Reshaping an antibody against an archaeal ParE toxin

The surface this antibody covers is a mostly helical face of an archaeal ParE, the toxin of the type II toxin-antitoxin system parDE. It offers a hydrophobic patch, built from helix and strand side chains, along with acidic, basic and polar residues. The binder is an Fv, a pair of heavy and light variable domains.

Target sequence: MFALQLSRTAQRALDKLPPNIARKIFTHLEELKRDPYRPRPLVDIAPVAGSENMYRLRVGKLRVEYEVDEKINIIKLLKIFSKKRKSDYR

Starting Fv: VH: QVQLVQSGAEVKKPGSSVKVSCRASGGSFNNYAISWVRQAPGQGLEWMGGIIPINGRTHYAQKFQGRVTITADASTSTAYMELSSLRSEDTAVYYCARALGPILSLRHFLPGALAYWGQGTLVTVSS VL: AIRMTQSPSSVSASVGDRVTITCRASQSVDILLAWYQQKPGKAPKLLIYSASSLQSGVPSRFSGSGSGTDFTLTISSLQPEDFATYYCQQSFYSEATFGPGTKVDIK

The two are predicted to dock like this:
């Protein structure tokens, strides 16, 4: 089981979300902690191109970019952002 | 090891206030939400409210809104719960508890699962 | 605040029995449900978080399941130290709520 660590950037983004969306993010993050590598319900993830240990979690229109540090069992949440245009972001 | 140590038992008269302290040690006080939970004799657990120590943001259970004030002092790693206008029904053991996981939002309060508990403080309200 | 119920309110059981306790939320709480054990005169002890995750130091005979509104705590083979009251708690909303508790007594 991994622990979460938020960057200041990710925390500020989370703080700006509507409460119902923030609660949805929290649910997805709880499931992510069990296995940050395996795609499954609540864990719609893909590796970030050009990185060995960075991933992107999709939650509706939002993306959570994270990095896994297996040595200390921490998932580092780097930023949370919305995908404004579908064609520009794939 | 995370420990939560609460102030001692109190006997109060109806209409007065009580302030219970909860000192945390063995961990990062600022990074975890603190909740207050009470239990009347022979009754179940009742969540009263909680606080984000970093910025003092609170959320109170609707039942206690207007009577409870929760504060935190990060410099002493101590949280406080004050309950005013005491009635005999407020006779209970009052617990502080720390969330299992770290604070994720400074704006959206999440109580979390409560992993670490104080020993409890008996508050008796009688005339 | 959402309402939490538990069933049964009490159960008498023998050492070695399988005990199942259910918890129901009035609205979905997704997987953000915890279970606690409490013995008389003591603070509650966290057993299960996030519906099914076992807290560190808790025996593997305890397990949790469910999502949404219906959740179950199971003790696969009851031990003498398991006679206690068990509470569920949702943390999906900012106002947490506990279930009313289920007392597990010696038969």
């Amino acid at each position: 089981m991994f622990a979460l660590q938020l960057s200041r950037t990710a925390q500020r983004a989370l703080d700006k979300l509507p409460p119902n969306i923030a609660r949805k993010i929290f649910t997805h993050l709880e499931e992510l902690k069990r296995d940050p590598y395996r795609p499954r319900p609540l864990v719609d993830i893909a590796p970030v191109a050009g990185s060995e240990n960075m991933y992107r979690l999709r939650v509706g229109k939002l993306r959570v970019e994270y990095e896994v540090d297996e040595k200390i069992n921490i998932i580092k949440l780097l930023k949370i952002f919305s995908k404004k245009r579908k064609s520009d972001y794939r | 090891q995370v420990q939560l140590v609460q102030s001692g038992a109190e006997v109060k008269k109806p209409g007065s206030s009580v302030k219970v302290s909860c000192r945390a040690s063995g961990g990062s006080f600022n990074n975890y939400a603190i909740s207050w939970v009470r239990q009347a004799p022979g009754q179940g657990l009742e969540w009263m409210g909680g606080i984000i120590p970093i910025n003092g943001r609170t959320h109170y259970a609707q039942k206690f809104q207007g009577r409870v004030t929760i504060t935190a002092d990060a410099s002493t790693s101590t949280a406080y719960m004050e309950l005013s206008s005491l009635r005999s029904e407020d006779t209970a053991v009052y617990y502080c508890a720390r969330a299992l996981g770290p604070i994720l939002s400074l704006r959206h309060f999440l109580p979390g699962a409560l992993a670490y508990w104080g020993q409890g403080t008996l508050v008796t309200v009688s005339s | 605040a959402i309402r939490m119920t538990q069933s049964p309110s009490s159960v008498s059981a023998s050492v070695g029995d399988r005990v199942t306790i259910t918890c129901r939320a009035s609205q979905s709480v997704d997987i953000l449900l915890a279970w606690y054990q409490q013995k008389p005169g003591k603070a509650p002890k966290l057993l299960i978080y996030s519906a099914s995750s076992l807290q560190s130091g808790v025996p593997s005979r305890f397990s949790g399941s469910g999502s949404g509104t219906d959740f179950t705590l199971t003790i696969s083979s009851l031990q003498p130290e398991d006679f206690a009251t068990y509470y569920c708690q949702q943390s999906f909303y900012s106002e947490a709520t506990f279930g009313p508790g289920t007392k597990v007594d010696i038969k």

Every structure and outcome here is computed by a predictive model, and none is a measurement of binding. Antibody residues carry H: or L: for the heavy or light chain and are numbered sequentially along each, while target residues have no prefix. Each step starts from the current lead, and its changes are kept only if it ranks higher.

Step 1, L:Asp30→Tyr, ranks higher than the starting design and becomes the current lead. In CDR-L1, the aspartate packs against Thr27 and hydrogen-bonds to it. Tyrosine keeps only the packing, but L:Ile31 now reaches Glu31 and L:Leu32 reaches Thr27, while H:Ser105 loses touch with Leu14. The gain plausibly comes from a better seating of the loop along the helix.

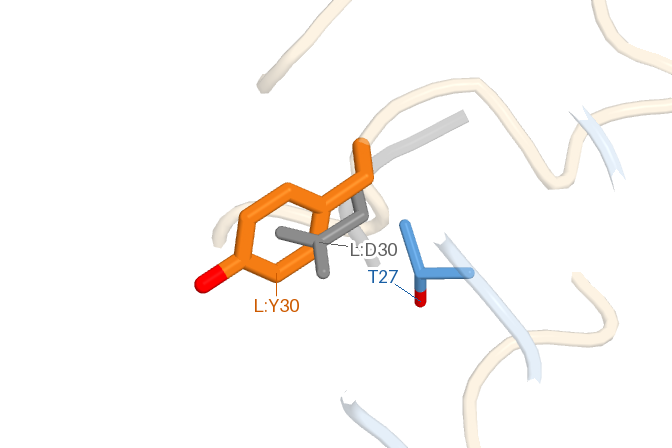
L:Asp30→Tyr beside Thr27, with the old side chain gray, the new one orange and the target blue. The close-ups each come from a single predicted structure, whose polar contacts are dashed; the text counts only contacts that most of the models share.

Step 2, L:Phe92→Tyr, ranks about level and is not kept. Either ring in CDR-L3 lies against Arg23, and the added hydroxyl finds no evident partner.

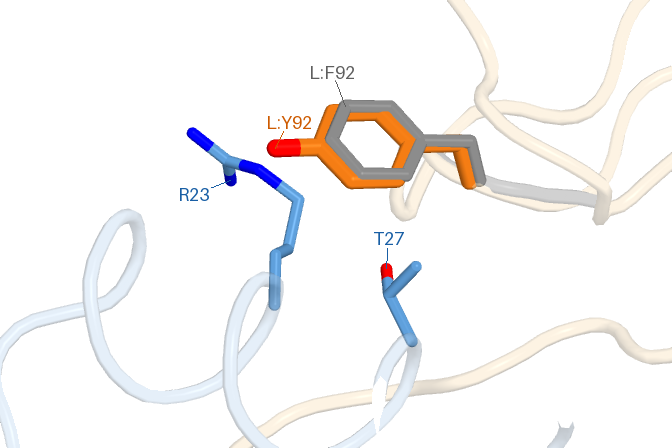
L:Phe92→Tyr with Arg23 and Thr27.

Step 3 combines H:Ile103→Leu + H:Leu106→Asn + L:Ser52→Asp and ranks lower. H:103 only grazes Gln11 either way. Asparagine at H:106 preserves the backbone hydrogen bond to Asp15 but gives up leucine's packing on Gln11. L:52 trades its hydrogen bond with Arg34 for a salt bridge, and L:Leu32 leaves Thr27. The lost packing may outweigh the new charge pair, though the changes cannot be separated.

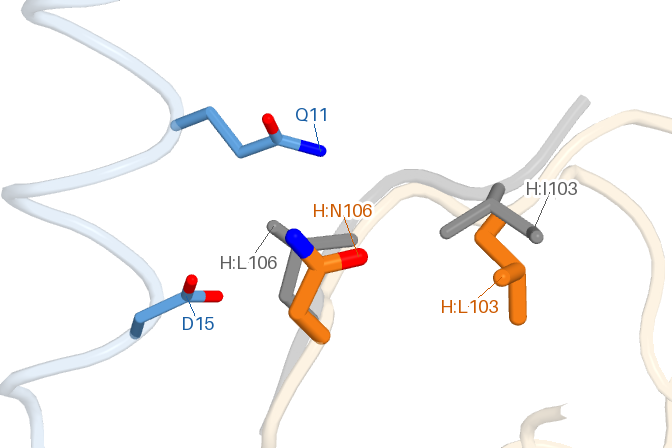
H:Leu106→Asn and H:Ile103→Leu with Gln11 and Asp15.

With H:Ser105→Lys + H:Arg107→Leu, step 4 ranks far lower. Both original CDR-H3 residues hold Asp15: serine hydrogen-bonds to it, and arginine lies against it and bonds to its backbone. The variant cannot be placed reliably on the target. Lysine might seem a natural partner for an aspartate, but it may be too long for the space serine occupies.

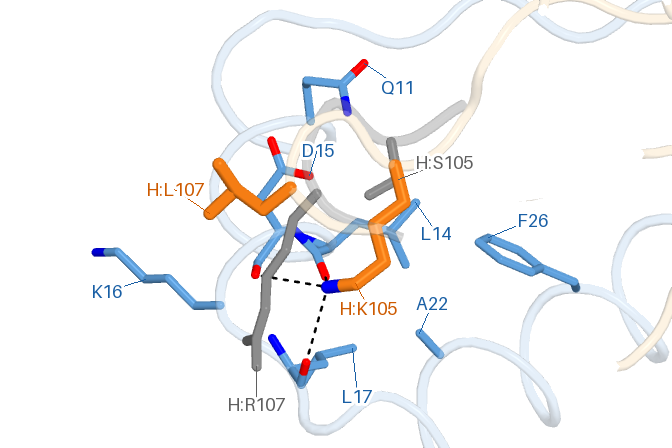
H:Ser105→Lys and H:Arg107→Leu near Leu14, Asp15 and Phe26.

Step 5, L:Tyr30→Glu, leaves the ranking essentially unchanged, so tyrosine stays. Glutamate also rests on Thr27, while H:Leu104 gains a backbone hydrogen bond to Gln11 and H:Ser105 regains Leu14. Since an acid does as well as tyrosine, the original aspartate's drawback is more likely its short reach than its charge.

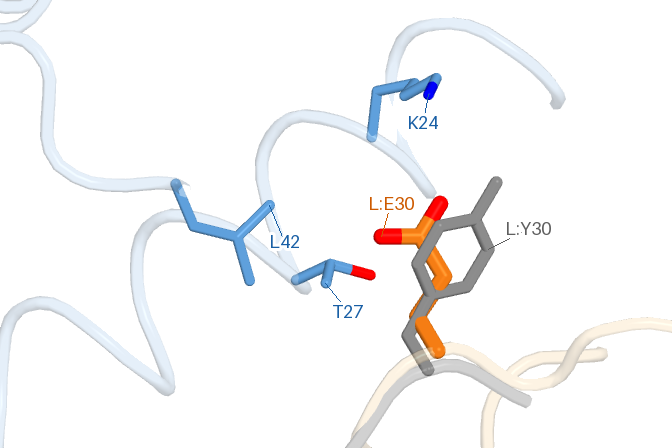
L:Tyr30→Glu with Lys24, Thr27 and Leu42.

H:Leu110→Ser, in step 6, ranks about the same and is set aside. Serine still touches Phe26, the H:Leu104 backbone bonds to Gln11, and H:His108 packs against Asp15. A large hydrophobic side chain appears unnecessary at H:110.

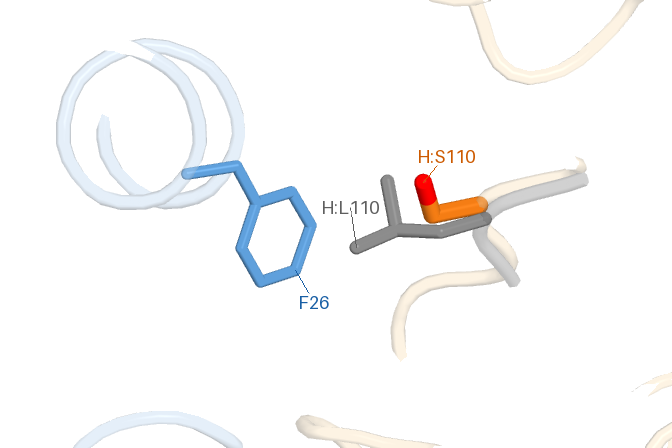
H:Leu110→Ser beside Phe26.

Step 7, H:Leu106→Pro, ranks lower. Proline maintains the packing on Gln11, but the backbone hydrogen bond to Asp15 disappears, as expected of a residue with no amide hydrogen to donate. That is the likeliest cost, although L:Tyr93 also loses Arg23. A new backbone bond from H:Leu104 to Gln11 does not compensate.

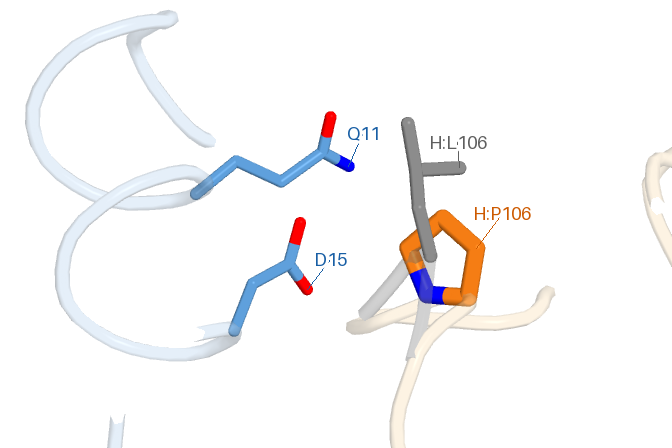
H:Leu106→Pro with Gln11 and Asp15.

Step 8 makes H:Leu104→Ile and roughly ties with the current lead, which stands. Both isomers cover Leu4, Leu6 and Phe26, so in this setting the hydrophobic patch seems indifferent to where the side chain branches.

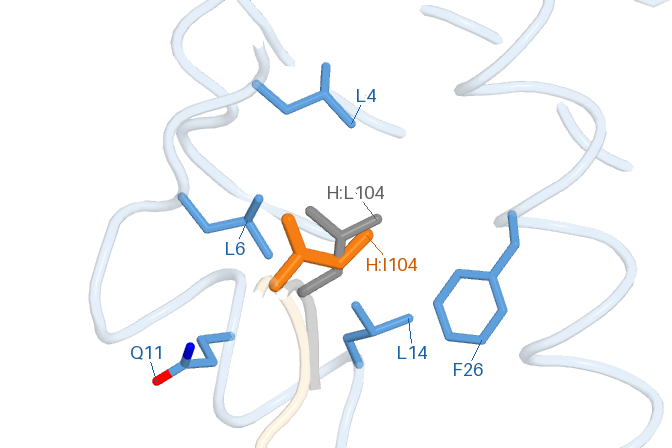
H:Leu104→Ile among Leu4, Leu6, Leu14 and Phe26.

In step 9, H:Ser105→Pro + H:Leu110→Ile ranks far lower. The original residues hydrogen-bond to Asp15 and touch Phe26 respectively, and the variant has no dependable docking. Proline removes the hydroxyl and restricts the loop backbone. Because H:110 has already tolerated serine, suspicion falls on H:105.

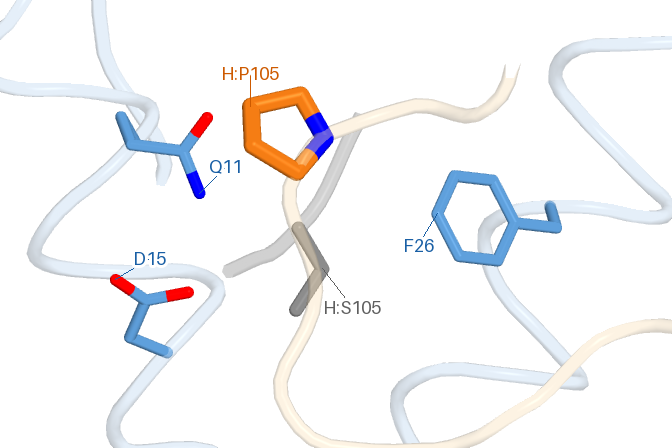
H:Ser105→Pro with Gln11, Asp15 and Phe26.

Step 10, H:Arg107→Ile + L:Leu32→Met + L:Phe92→Tyr, ranks higher, and all three changes pass into the current lead. Isoleucine stays against Asp15 without arginine's hydrogen bond, methionine keeps Glu30 but not Thr27, and tyrosine remains on Arg23. The gains lie elsewhere in CDR-H3: the H:Leu104 backbone bonds to Gln11, H:Ser105 meets Leu14 and H:His108 meets Asp15. The loop may fit more closely, but these contacts have also appeared without benefit, so they explain the result only partly. No single change can take the credit.

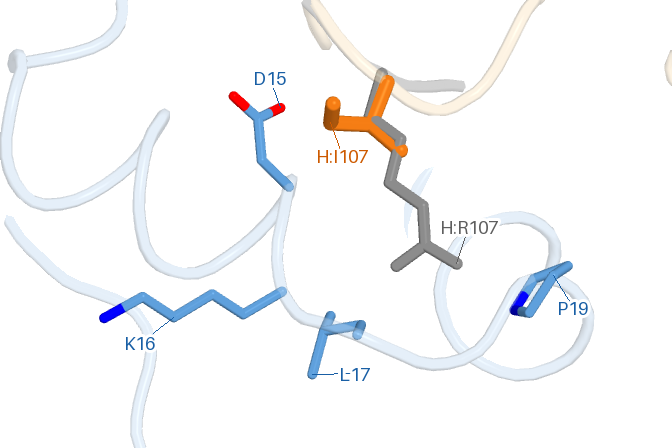
H:Arg107→Ile with Asp15, Lys16, Leu17 and Pro19.

Step 11, L:Ser52→Trp + L:Tyr92→Glu, ranks far lower. In the current lead, the serine hydrogen-bonds to Arg34 and the tyrosine lies on Arg23; the variant's placement is too uncertain to read. Glutamate could in principle pair with arginine, but it lacks a ring's broad packing surface. This step alone cannot distinguish that loss from the effect of tryptophan's bulk.

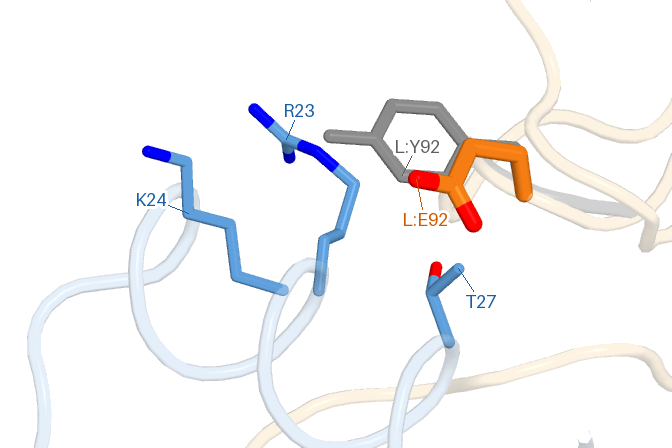
L:Tyr92→Glu, overlaid on the earlier design's pose, with Arg23, Lys24 and Thr27.

Step 12 brings H:Leu104→Tyr + L:Ser53→Trp and ranks about level, so neither is retained. Tyrosine preserves the contacts with Leu4, Leu6 and Phe26 and the backbone bond to Gln11. Tryptophan leans on Met1 and Arg34, which serine only brushes, while H:Ser105 loses contact with Phe26. There seems to be room for both rings, with no net reward.

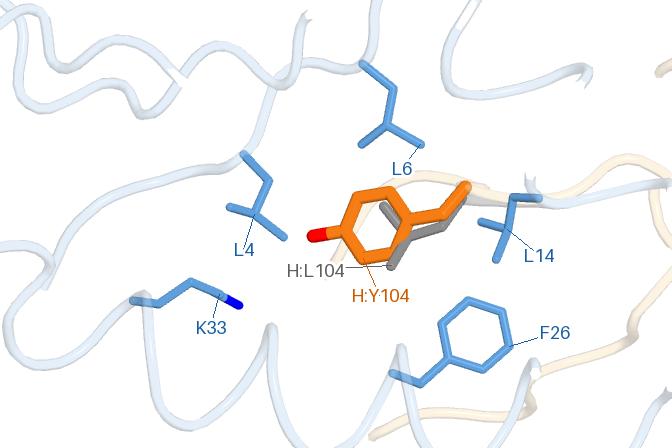
H:Leu104→Tyr with Leu4, Leu6, Phe26 and Lys33.

With H:Gly101→Ser + L:Ser52→Trp, step 13 ranks higher and takes over as the current lead. Glycine has no steady partner, whereas serine hydrogen-bonds to Lys33. Tryptophan replaces a hydrogen bond to Arg34 with packing, a common arrangement for indole and arginine, and L:Ile31 picks up Leu42. Either change could supply the gain. Tryptophan's acceptance here also suggests that glutamate at L:92 is the trouble in step 11.

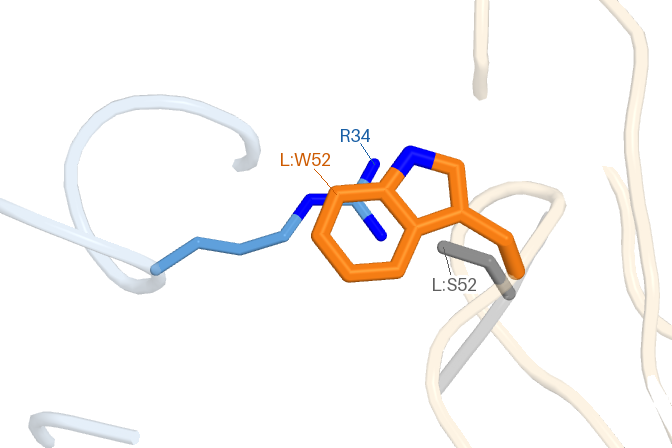
L:Ser52→Trp beside Arg34.

Step 14, H:Leu110→Ile + L:Tyr92→Phe, makes no appreciable difference to the ranking and is dropped. The respective contacts with Phe26 and Arg23 persist, again suggesting that the hydroxyl at L:92 is dispensable.

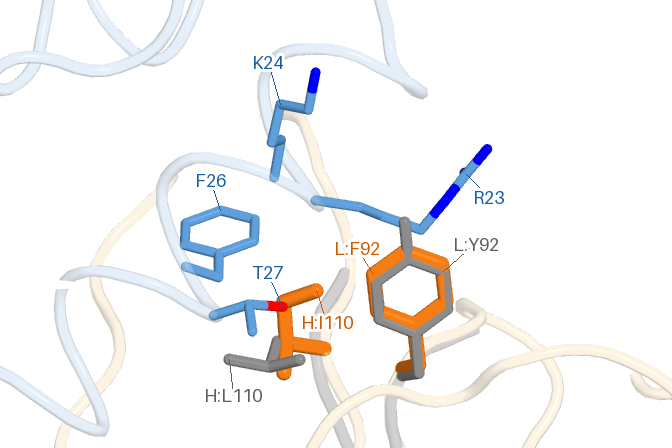
L:Tyr92→Phe and H:Leu110→Ile with Arg23 and Phe26.

Step 15, H:Leu104→Ile + L:Ser53→Tyr + L:Tyr92→Phe, ranks lower. Isoleucine now touches Leu14 in place of Leu4 and loses the backbone bond to Gln11. Tyrosine at L:53 swaps a hydrogen bond to Arg34 for packing on Met1 and Arg34, and phenylalanine stays on Arg23. Meanwhile H:Ser105 loses Leu14 and Phe26, and L:Ile31 loses Leu42. Similar changes are tolerated in earlier steps, so the cost may depend on their combination or on the new neighbour L:Trp52.

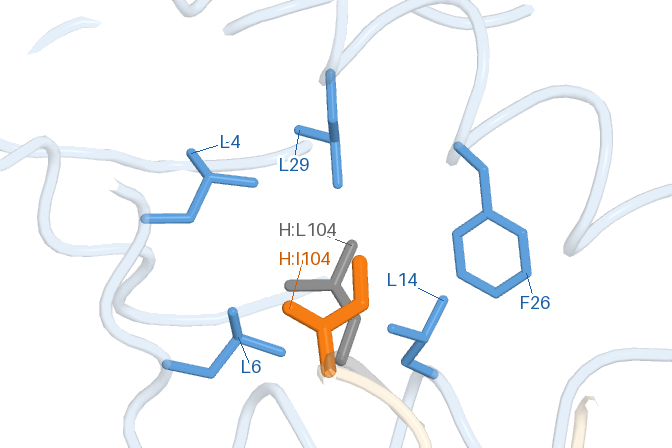
H:Leu104→Ile with Leu4, Leu6, Leu14 and Phe26.

In step 16, H:Leu104→Ile + H:Ser105→Val ranks lower. Isoleucine again loses Leu4. Valine cannot make serine's hydrogen bond to Asp15 and only skims Leu14, Ala22 and Phe26. H:Leu106 and H:His108 also lose their hold on Asp15, despite new packing of H:Leu110 on Arg23 and of L:Met32 on Phe26 and Thr27. A reasonable inference is that the small hydroxyl side chain helps organize the loop around this aspartate.

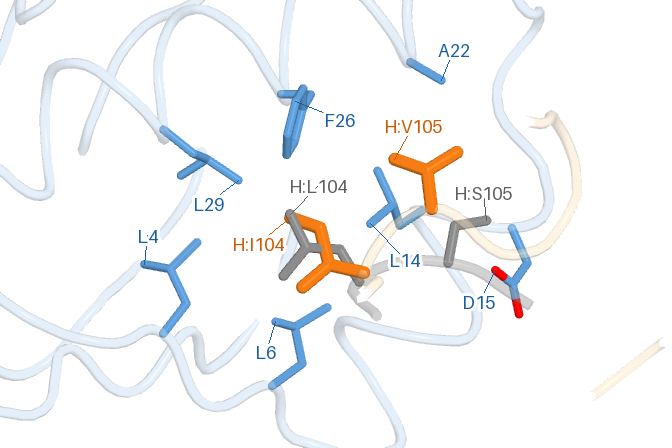
H:Leu104→Ile and H:Ser105→Val with Leu4, Leu14, Asp15 and Phe26.

Step 17, H:Ser101→Gly + H:Leu104→Gly + L:Tyr92→Leu, ranks far lower. It removes the hydroxyl that bonds to Lys33, the side chain covering the hydrophobic patch and the ring on Arg23, and no trustworthy arrangement of the complex emerges. Uncovering the patch is probably costly, and the glycines may loosen CDR-H3, but the individual effects are unresolved.

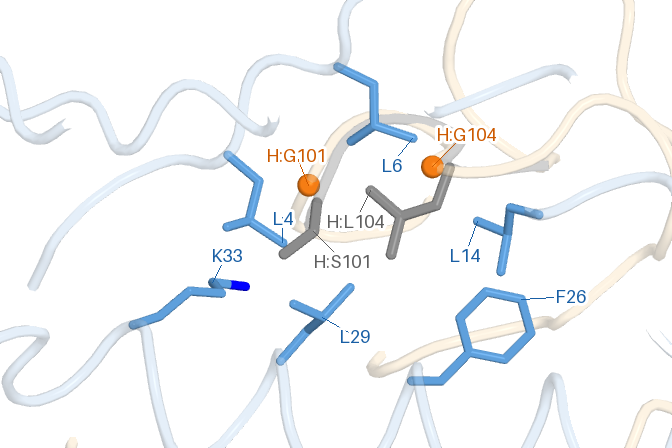
H:Leu104→Gly and H:Ser101→Gly, overlaid on the earlier design's pose, with Leu4, Leu6, Phe26 and Lys33.

Step 18, H:Leu110→Ile, ranks about the same, and leucine stays. Either side chain rests on Phe26, which supports blaming the proline in step 9.

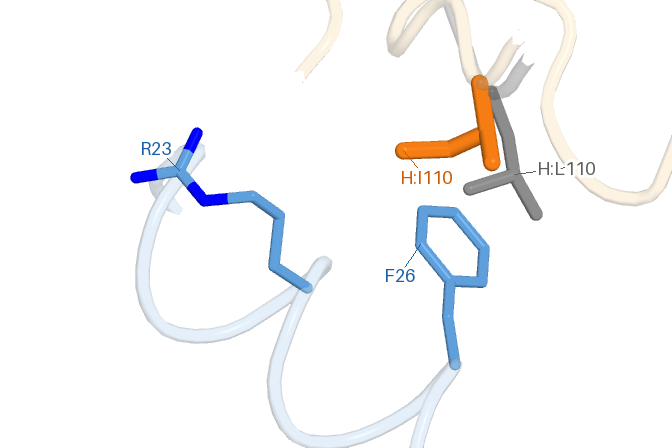
H:Leu110→Ile with Arg23 and Phe26.

The best design overall is the one from step 13, carrying H:Gly101→Ser + H:Arg107→Ile + L:Asp30→Tyr + L:Leu32→Met + L:Ser52→Trp + L:Phe92→Tyr. It ranks far higher than the start, and its interface is predicted with confidence.

Final Fv: VH: QVQLVQSGAEVKKPGSSVKVSCRASGGSFNNYAISWVRQAPGQGLEWMGGIIPINGRTHYAQKFQGRVTITADASTSTAYMELSSLRSEDTAVYYCARALSPILSLIHFLPGALAYWGQGTLVTVSS VL: AIRMTQSPSSVSASVGDRVTITCRASQSVYIMLAWYQQKPGKAPKLLIYSAWSLQSGVPSRFSGSGSGTDFTLTISSLQPEDFATYYCQQSYYSEATFGPGTKVDIK

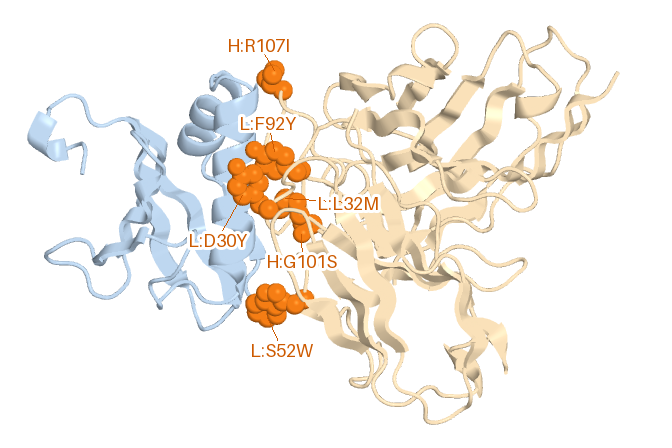
The whole final complex, with the target pale blue, the binder pale orange and the side chains that differ from the start as orange spheres.

The predictions favor a CDR-H3 that covers the hydrophobic patch and surrounds Asp15. H:104 wants a substantial hydrophobic side chain on Leu4, Leu6 and Phe26; leucine serves, with tyrosine or isoleucine tolerated in some settings. Around Asp15, the preferred arrangement is serine at H:105, leucine with its backbone amide at H:106, and H:His108, never varied, bonding to the target backbone. H:107 need not be positively charged, and H:110 is permissive.

Along the helix running from Arg23 to Arg34, the predictions favor an aromatic ring at L:92 and something longer than aspartate at L:30. Serine at H:101 facing Lys33 and tryptophan at L:52 on Arg34 are favored as a pair, just as H:Ile107, L:Met32 and L:Tyr92 are as a group. Proline at H:106 is best avoided. So, on the evidence of combined changes, are lysine, proline or valine at H:105, glycine at H:104, and glutamate or leucine at L:92. On this surface, close packing and well-placed hydrogen bonds appear to do more for predicted binding than simply adding opposite charges.